The target is a DUF4377 domain-containing protein.

Target sequence: MNNTIEEDWTEDITILVASDIVDFYPFENNGIPTKGIKVKEESDKVWKSLPVTFIAGFNYESGYEYKLQVLKNHLARHPMDGLAYSYSLKEIIYKKKVVNIP

Starting minibinder: SDEELAEFFFADAEDDEEFREYAEAIFKVILRLLAEEAPHLSEKNRRRIFGYFNFFMVNAFNDGMPLDKAKKLLRKRFKRVLKRILEEEAAEQQ

The two are predicted to dock like this:
């Protein structure tokens, strides 16, 4: 029986992207907010804020909600100011304009 | 201001009681660490700390990380984050 070997691994998942741009506070931006998006995986309990550019290959448009198929890359090692994963867009399953934008 | 950062930190907590309790516990640890380790940190750098650990906390919670483990990891990362900030401040004075 081998110990678990730490290495990057990938999986195909779907995620939801909310219609509202939010403020996001990246560590490298000296406390100045930048634009972010709210994202939720199927298994997530709460929405999470990510940089608007976090999903490689995805061009976010405010006012739309999305369901995306992405490749999630789980990083065995990650920088202090980064997440343990990344997303790459595979397919936009749907893009729906939200009529009730505040 | 700290009130604005608290509002940001708890923005998603109103809809989930378990997350709210988790977030409150994490927020208290951050405040204590700031008071103990960096009581004179600028408002700008306080915002960076809270932004970073909001990001950390949400992902830890969604990953099912027990609160006690999240607190321990937070304390370790706080020291590294603070060290980076202090190094940046020293380089800016150069």
């Amino acid at each position: 029986m081998n110990n678990t070997i730490e290495e990057d691994w990938t999986e195909d998942i779907t995620i939801l992207v909310a219609s509202d741009i939010v403020d996001f506070y990246p560590f490298e931006n000296n406390g100045i907010p930048t634009k972010g998006i709210k994202v939720k995986e199927e298994s997530d309990k709460v929405w999470k804020s990510l940089p608007v550019t976090f999903i490689a290959g995805f061009n976010y448009e405010s006012g739309y909600e999305y369901k995306l198929q992405v490749l999630k890359n789980h990083l065995a090692r990650h920088p202090m100011d980064g997440l343990a994963y990344s997303y790459s867009l595979k397919e936009i399953i749907y893009k729906k304009k939200v009529v009730n934008i505040p | 201001s700290d009130e604005e950062l608290a509002e940001f930190f708890f923005a998603d907590a109103e809809d989930d009681e378990e997350f709210r309790e988790y977030a409150e516990a994490i927020f208290k640890v951050i405040l204590r660490l700031l008071a103990e380790e960096a009581p004179h940190l600028s408002e700008k750098n306080r915002r960076r700390i809270f932004g970073y650990f909001n990001f950390f906390m949400v992902n830890a919670f969604n990953d099912g990380m027990p609160l006690d483990k999240a607190k321990k990891l937070l304390r370790k990362r706080f020291k590294r984050v603070l060290k980076r900030i202090l190094e940046e401040e020293a380089a800016e004075q150069q």

Every structure and binding outcome here comes from a computer prediction, not a laboratory measurement.

Round 1 makes the binder substitutions Y52->F/V81->L, which are predicted to boost binding. Without its hydroxyl, position 52 in helix 3 gives up a hydrogen bond to the target's M80 backbone, and it also leaves target F27. In helix 4, the longer leucine keeps contact with target F27 and reaches target D81. Either substitution could be responsible. This design becomes the reference, the best so far and the basis for the next round.

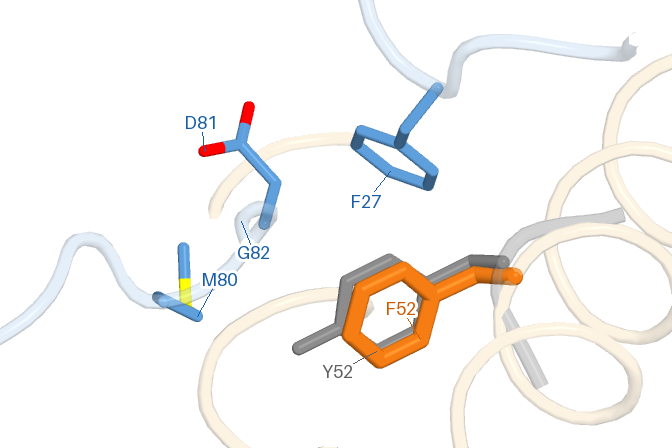
Y52->F beside target F27, M80 and D81, with the old side chain gray, the new one orange and target residues blue. Each close-up shows one of several predicted models, with close polar atoms joined by dashes; some don't hold up in repeat predictions, and the text doesn't count them.

Round 2 tries D12->R/R48->I, and predicted binding diminishes sharply. Reversing the charge at loop position 12 removes a salt bridge to target K38. Isoleucine at 48 touches only target G31, whereas arginine also hydrogen-bonds to the target's N30 and F27 backbone. Both polar losses are plausible causes.

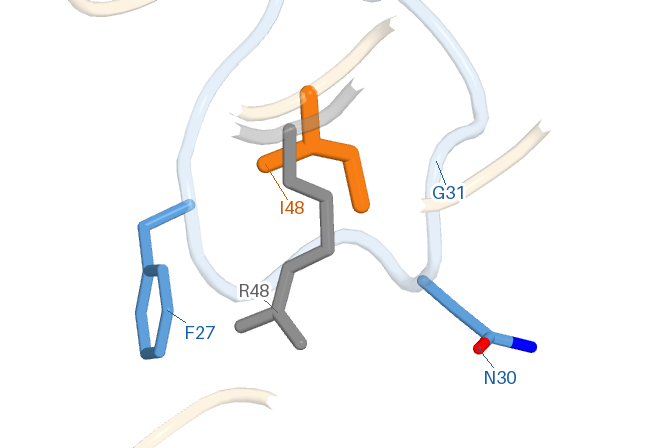
R48->I near target F27, N30 and G31.

With I49->A/N59->M in round 3, the design is predicted to bind far worse. Binder I49 only grazes the target, but N59 rests against target L83 and Y85 and hydrogen-bonds to the latter. Neither replacement holds a lasting contact. Losing the amide may be the cost, though shrinking position 49 could also loosen the binder's fold.

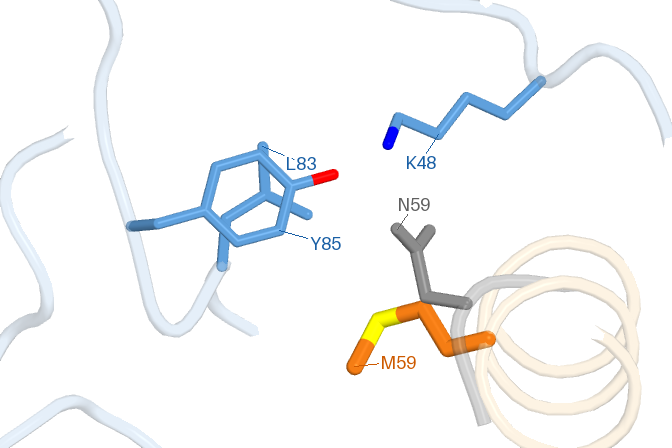
N59->M with target K48, L83 and Y85.

Round 4, N59->D/K72->R/R77->K/R84->K, is predicted to diminish binding. Aspartate keeps the bond to target Y85 and adds a salt bridge to target K48. However, K77 drops a hydrogen bond to the target's M80 backbone, and K84 pairs with target D81 but no longer with E28. Position 72 stays off the interface. Lysine may be a poor substitute for arginine's broad, branched tip here.

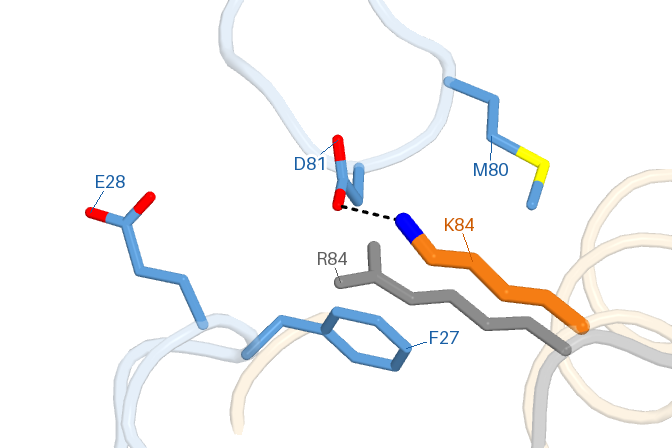
R84->K among target F27, E28, M80 and D81.

In round 5, E14->W/L81->V gives a design predicted to bind worse. Tryptophan loses glutamate's contact with target V46 and its hydrogen bond to the W47 backbone. Valine still meets target F27 but trades D81 for M80. The two effects cannot be separated.

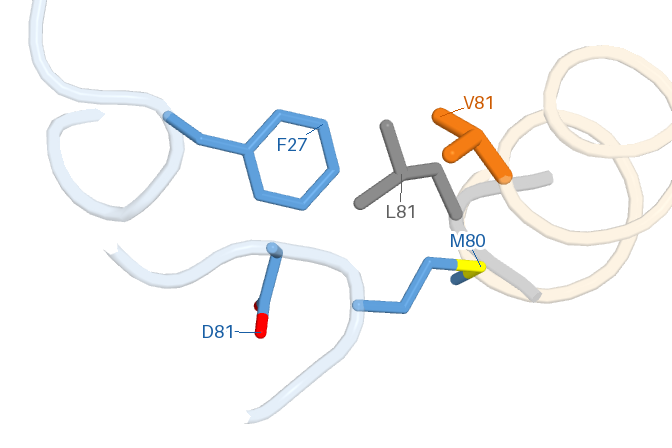
L81->V next to target F27, M80 and D81.

Round 6 combines F8->I/D12->N/F19->A/K44->N and is predicted to boost binding. N12 exchanges the salt bridge to target K38 for contact with target W47 and a hydrogen bond to S49, which suits a neutral amide. I8 still leans on target Y25, while A19 and N44 largely withdraw from target V46 and N30, respectively. Binder R47 also gains a bond to the target's G31 backbone. No single substitution can claim the gain, and all four enter the reference.

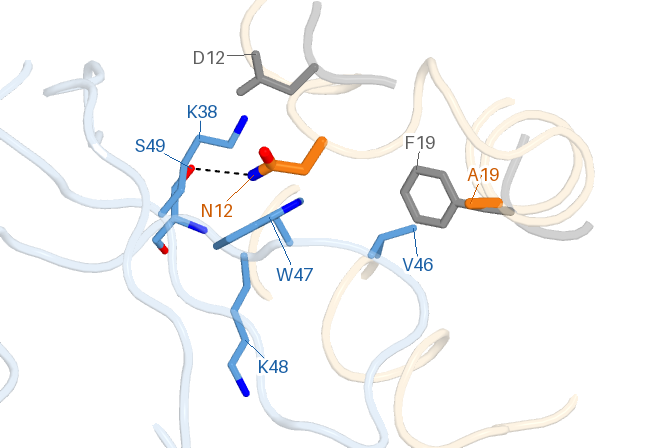
D12->N and F19->A near target K38, V46, W47 and S49.

Round 7 brings R47->H/F61->L, and predicted binding falls steeply. Histidine stays against target Y25 but loses the bond to the G31 backbone. Leucine touches target K45 and V46 just as phenylalanine does. It may cover them less fully, but the contacts do not explain so large a drop.

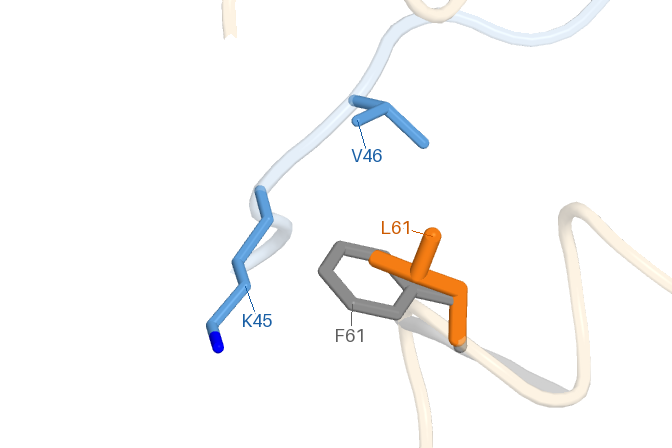
F61->L against target K45 and V46.

The round 8 design, D16->I/A19->K/R47->Y/L81->N, is predicted to bind far worse. It cannot be placed reliably on the target, so its new contacts are unknown. In the reference, binder positions 16 and 19 lie by target V46, 47 by target Y25 and G31, and 81 on target F27. Putting a polar asparagine against that last ring is one possible problem.

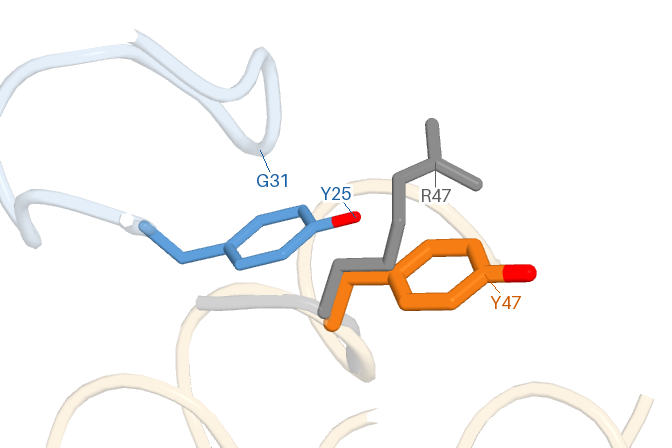
R47->Y near target Y25 and G31, with the variant laid onto the reference's pose.

Round 9 tests N12->Q/N59->Q, which is predicted to diminish binding greatly. Each amide side chain grows by one carbon. Q12 preserves the contacts with target W47 and S49, whereas Q59 loses the hydrogen bond to target Y85. This suggests that length matters at 59, although that substitution is not tested alone.

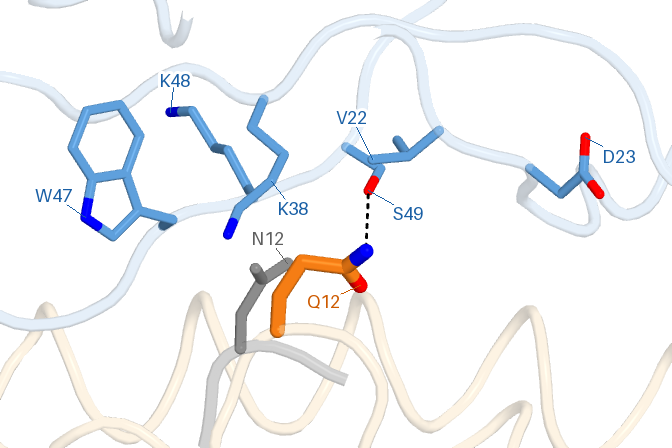
N12->Q with target K38, W47, K48 and S49.

In round 10, R47->I/F55->L yields a design predicted to bind better. Isoleucine gives up the backbone bond to target G31 but sits against both that residue and target Y25. Leucine keeps contact with target L50 and L83 and adds F24, so it may fit this hydrophobic patch better than a rigid ring does. The reference takes on both substitutions.

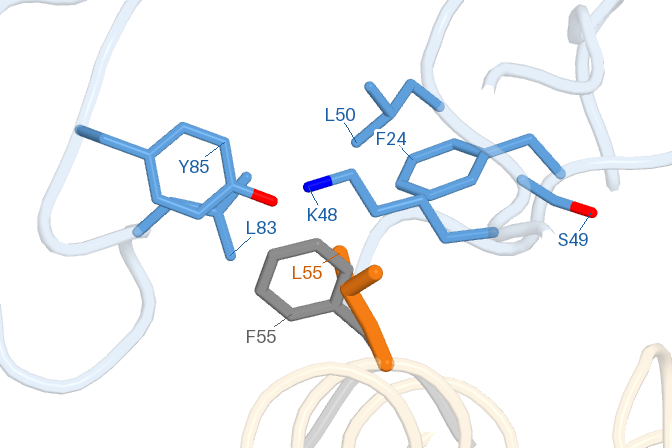
F55->L facing target F24, L50 and L83.

Round 11, N44->S/L81->Y, is predicted to diminish binding severely. Position 44 still only brushes target N30 and G31. Tyrosine retains contact with target F27 and adds hydrogen bonds to the M80 and D81 backbones, while binder R48 loses some contact with target N30. These mostly richer contacts do not explain the result, though the ring may be too bulky.

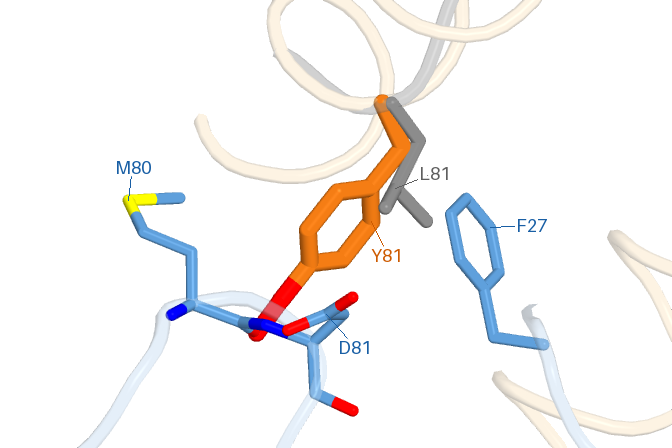
L81->Y beside target F27, M80 and D81.

Round 12 applies I47->R/F52->Y, and predicted binding is about unchanged. The restored arginine and tyrosine regain their bonds to the target backbone at G31 and M80, but contacts with target Y25 and D81 fall away. Both positions may be tolerant, or their effects may cancel. The reference keeps I47 and F52.

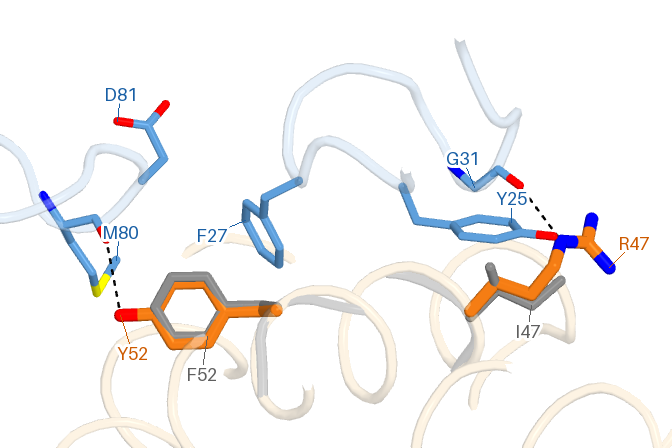
F52->Y and I47->R with target Y25, G31, M80 and D81.

With N12->D/I30->T, the round 13 design is predicted to bind worse. Aspartate keeps asparagine's contacts and adds a salt bridge to target K38 and a bond to the S49 backbone, so the interface offers no clear explanation. Position 30, in helix 2, has no lasting target contact, and a polar threonine there might weaken the binder's own packing.

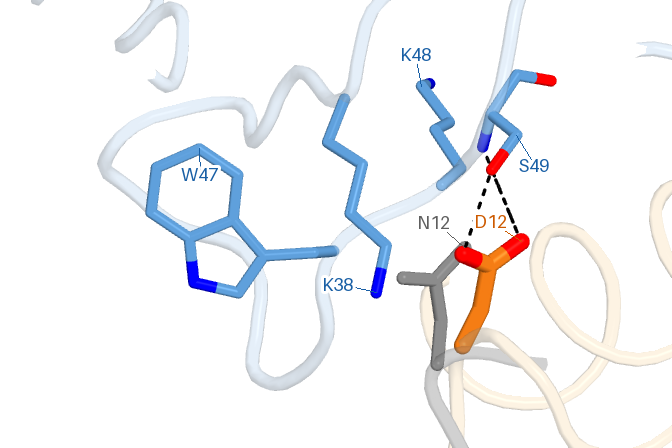
N12->D among target K38, W47, K48 and S49.

Round 14 introduces N12->S/N44->D, which is predicted to diminish binding. Serine bonds to the target's W47 backbone but loses target K48 and S49, perhaps because it is too short. Position 44 remains at the fringe, though its new charge could also contribute.

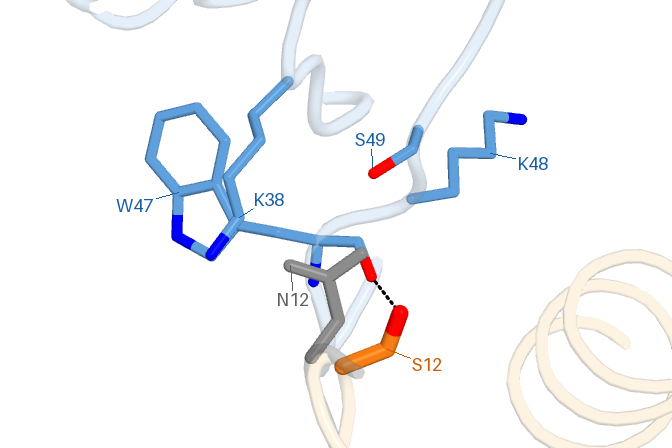
N12->S among target K38, W47, K48 and S49.

In round 15, D15->S/N62->L produces a design predicted to bind much worse. Position 15 is peripheral either way. Binder N62 hydrogen-bonds to the target backbone at K45 and V46, which leucine's side chain cannot do, and neighbouring F61 also loses contact with target K45. The missing amide is the likelier cause.

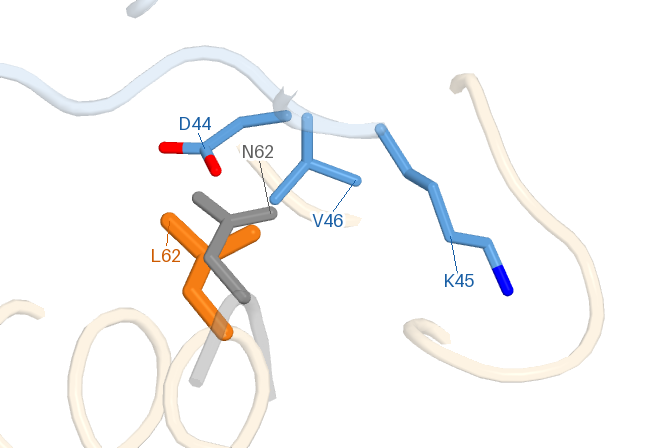
N62->L by target D44, K45 and V46.

Round 16 makes I8->L/R48->K/G51->T/V58->T, and predicted binding diminishes sharply. L8 loses contact with target Y25, while lysine at 48 reproduces arginine's contacts. T51 now presses on target F24 and Y25, and T58 adds target V46. A side chain in place of glycine might crowd the helix against those rings, but any of the four substitutions could contribute.

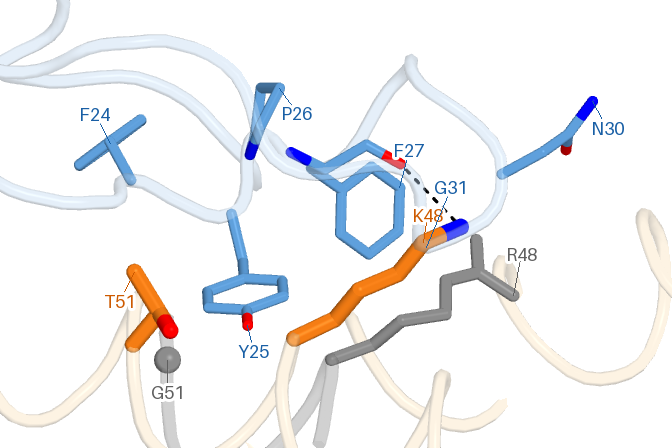
R48->K and G51->T near target F24, Y25, F27 and N30.

Round 17, D16->S/F52->H, leaves predicted binding essentially level. Serine gives up only a faint contact with target V46, and histidine lies against target D81 as phenylalanine does. Position 52 seems to accept several kinds of ring, and the reference stands.

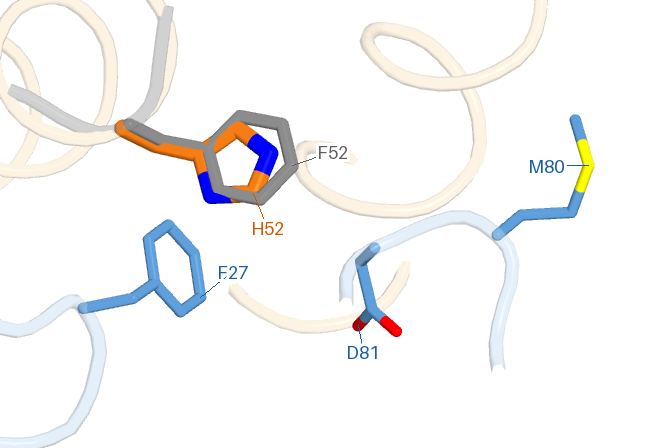
F52->H next to target F27, M80 and D81.

Round 18 tries F61->N/R80->W, and the design is predicted to bind worse. Asparagine loses target K45 and scarcely reaches V46, while tryptophan keeps target M80 and adds D81. As in round 7, removing the ring at 61 accompanies a decline, which suggests that its broad surface is useful.

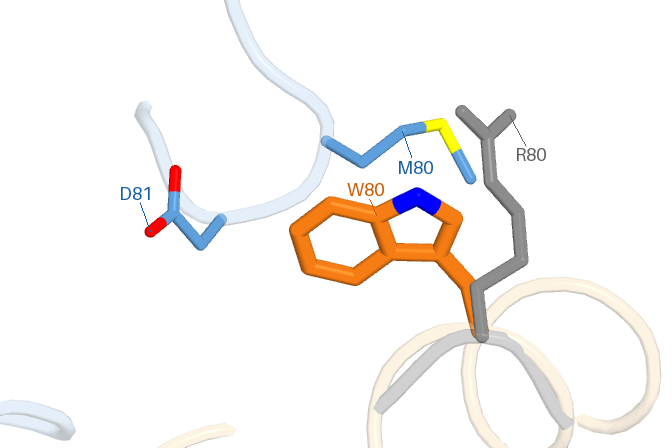
R80->W beside target M80 and D81.

The best design overall comes from round 10 and also carries the substitutions of rounds 1 and 6. It is predicted to bind far better than the starting minibinder, with a confidently modelled interface.

Final sequence: SDEELAEIFFANAEDDEEAREYAEAIFKVILRLLAEEAPHLSENNRIRIFGFFNLFMVNAFNDGMPLDKAKKLLRKRFKRLLKRILEEEAAEQQ

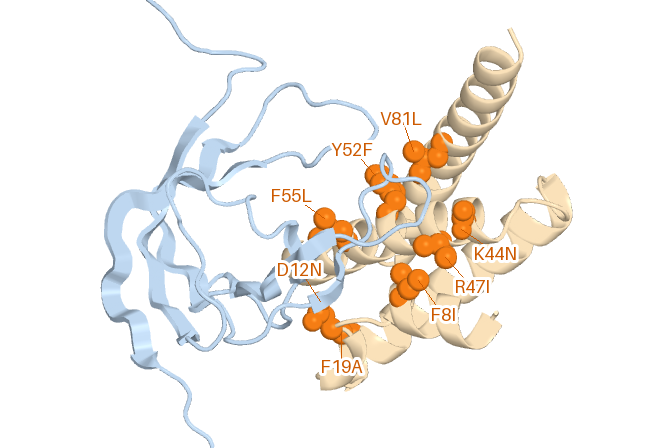
The whole final complex, with the target pale blue, the binder pale orange and side chains that differ from the start as orange spheres.

For this target, the predictions favor a helix 3 that combines hydrophobic contact with well-placed hydrogen bonds. Binder L55 meets the target's F24, L50 and L83, and binder F61 covers target K45 and V46. Asparagines at 59 and 62 bond to target Y85 and to the K45 and V46 backbone, respectively. Target F27 is surrounded by binder R48, L81, R84 and I85, with R84 also pairing with target D81. Binder N12 adds a neutral amide for target S49, E18 an acid for target K45, and I8 and I47 nonpolar cover for target Y25.

Because every round changes several residues, preferences at single positions remain inferences. Binder position 52 appears to tolerate phenylalanine, tyrosine or histidine. The predictions lean against replacing the binder's asparagines at 12, 59 and 62, removing the ring at 61, losing the arginines at 48, 77 and 84, enlarging G51, or swapping L81 for something smaller, polar or much bulkier, even when the swap adds contacts.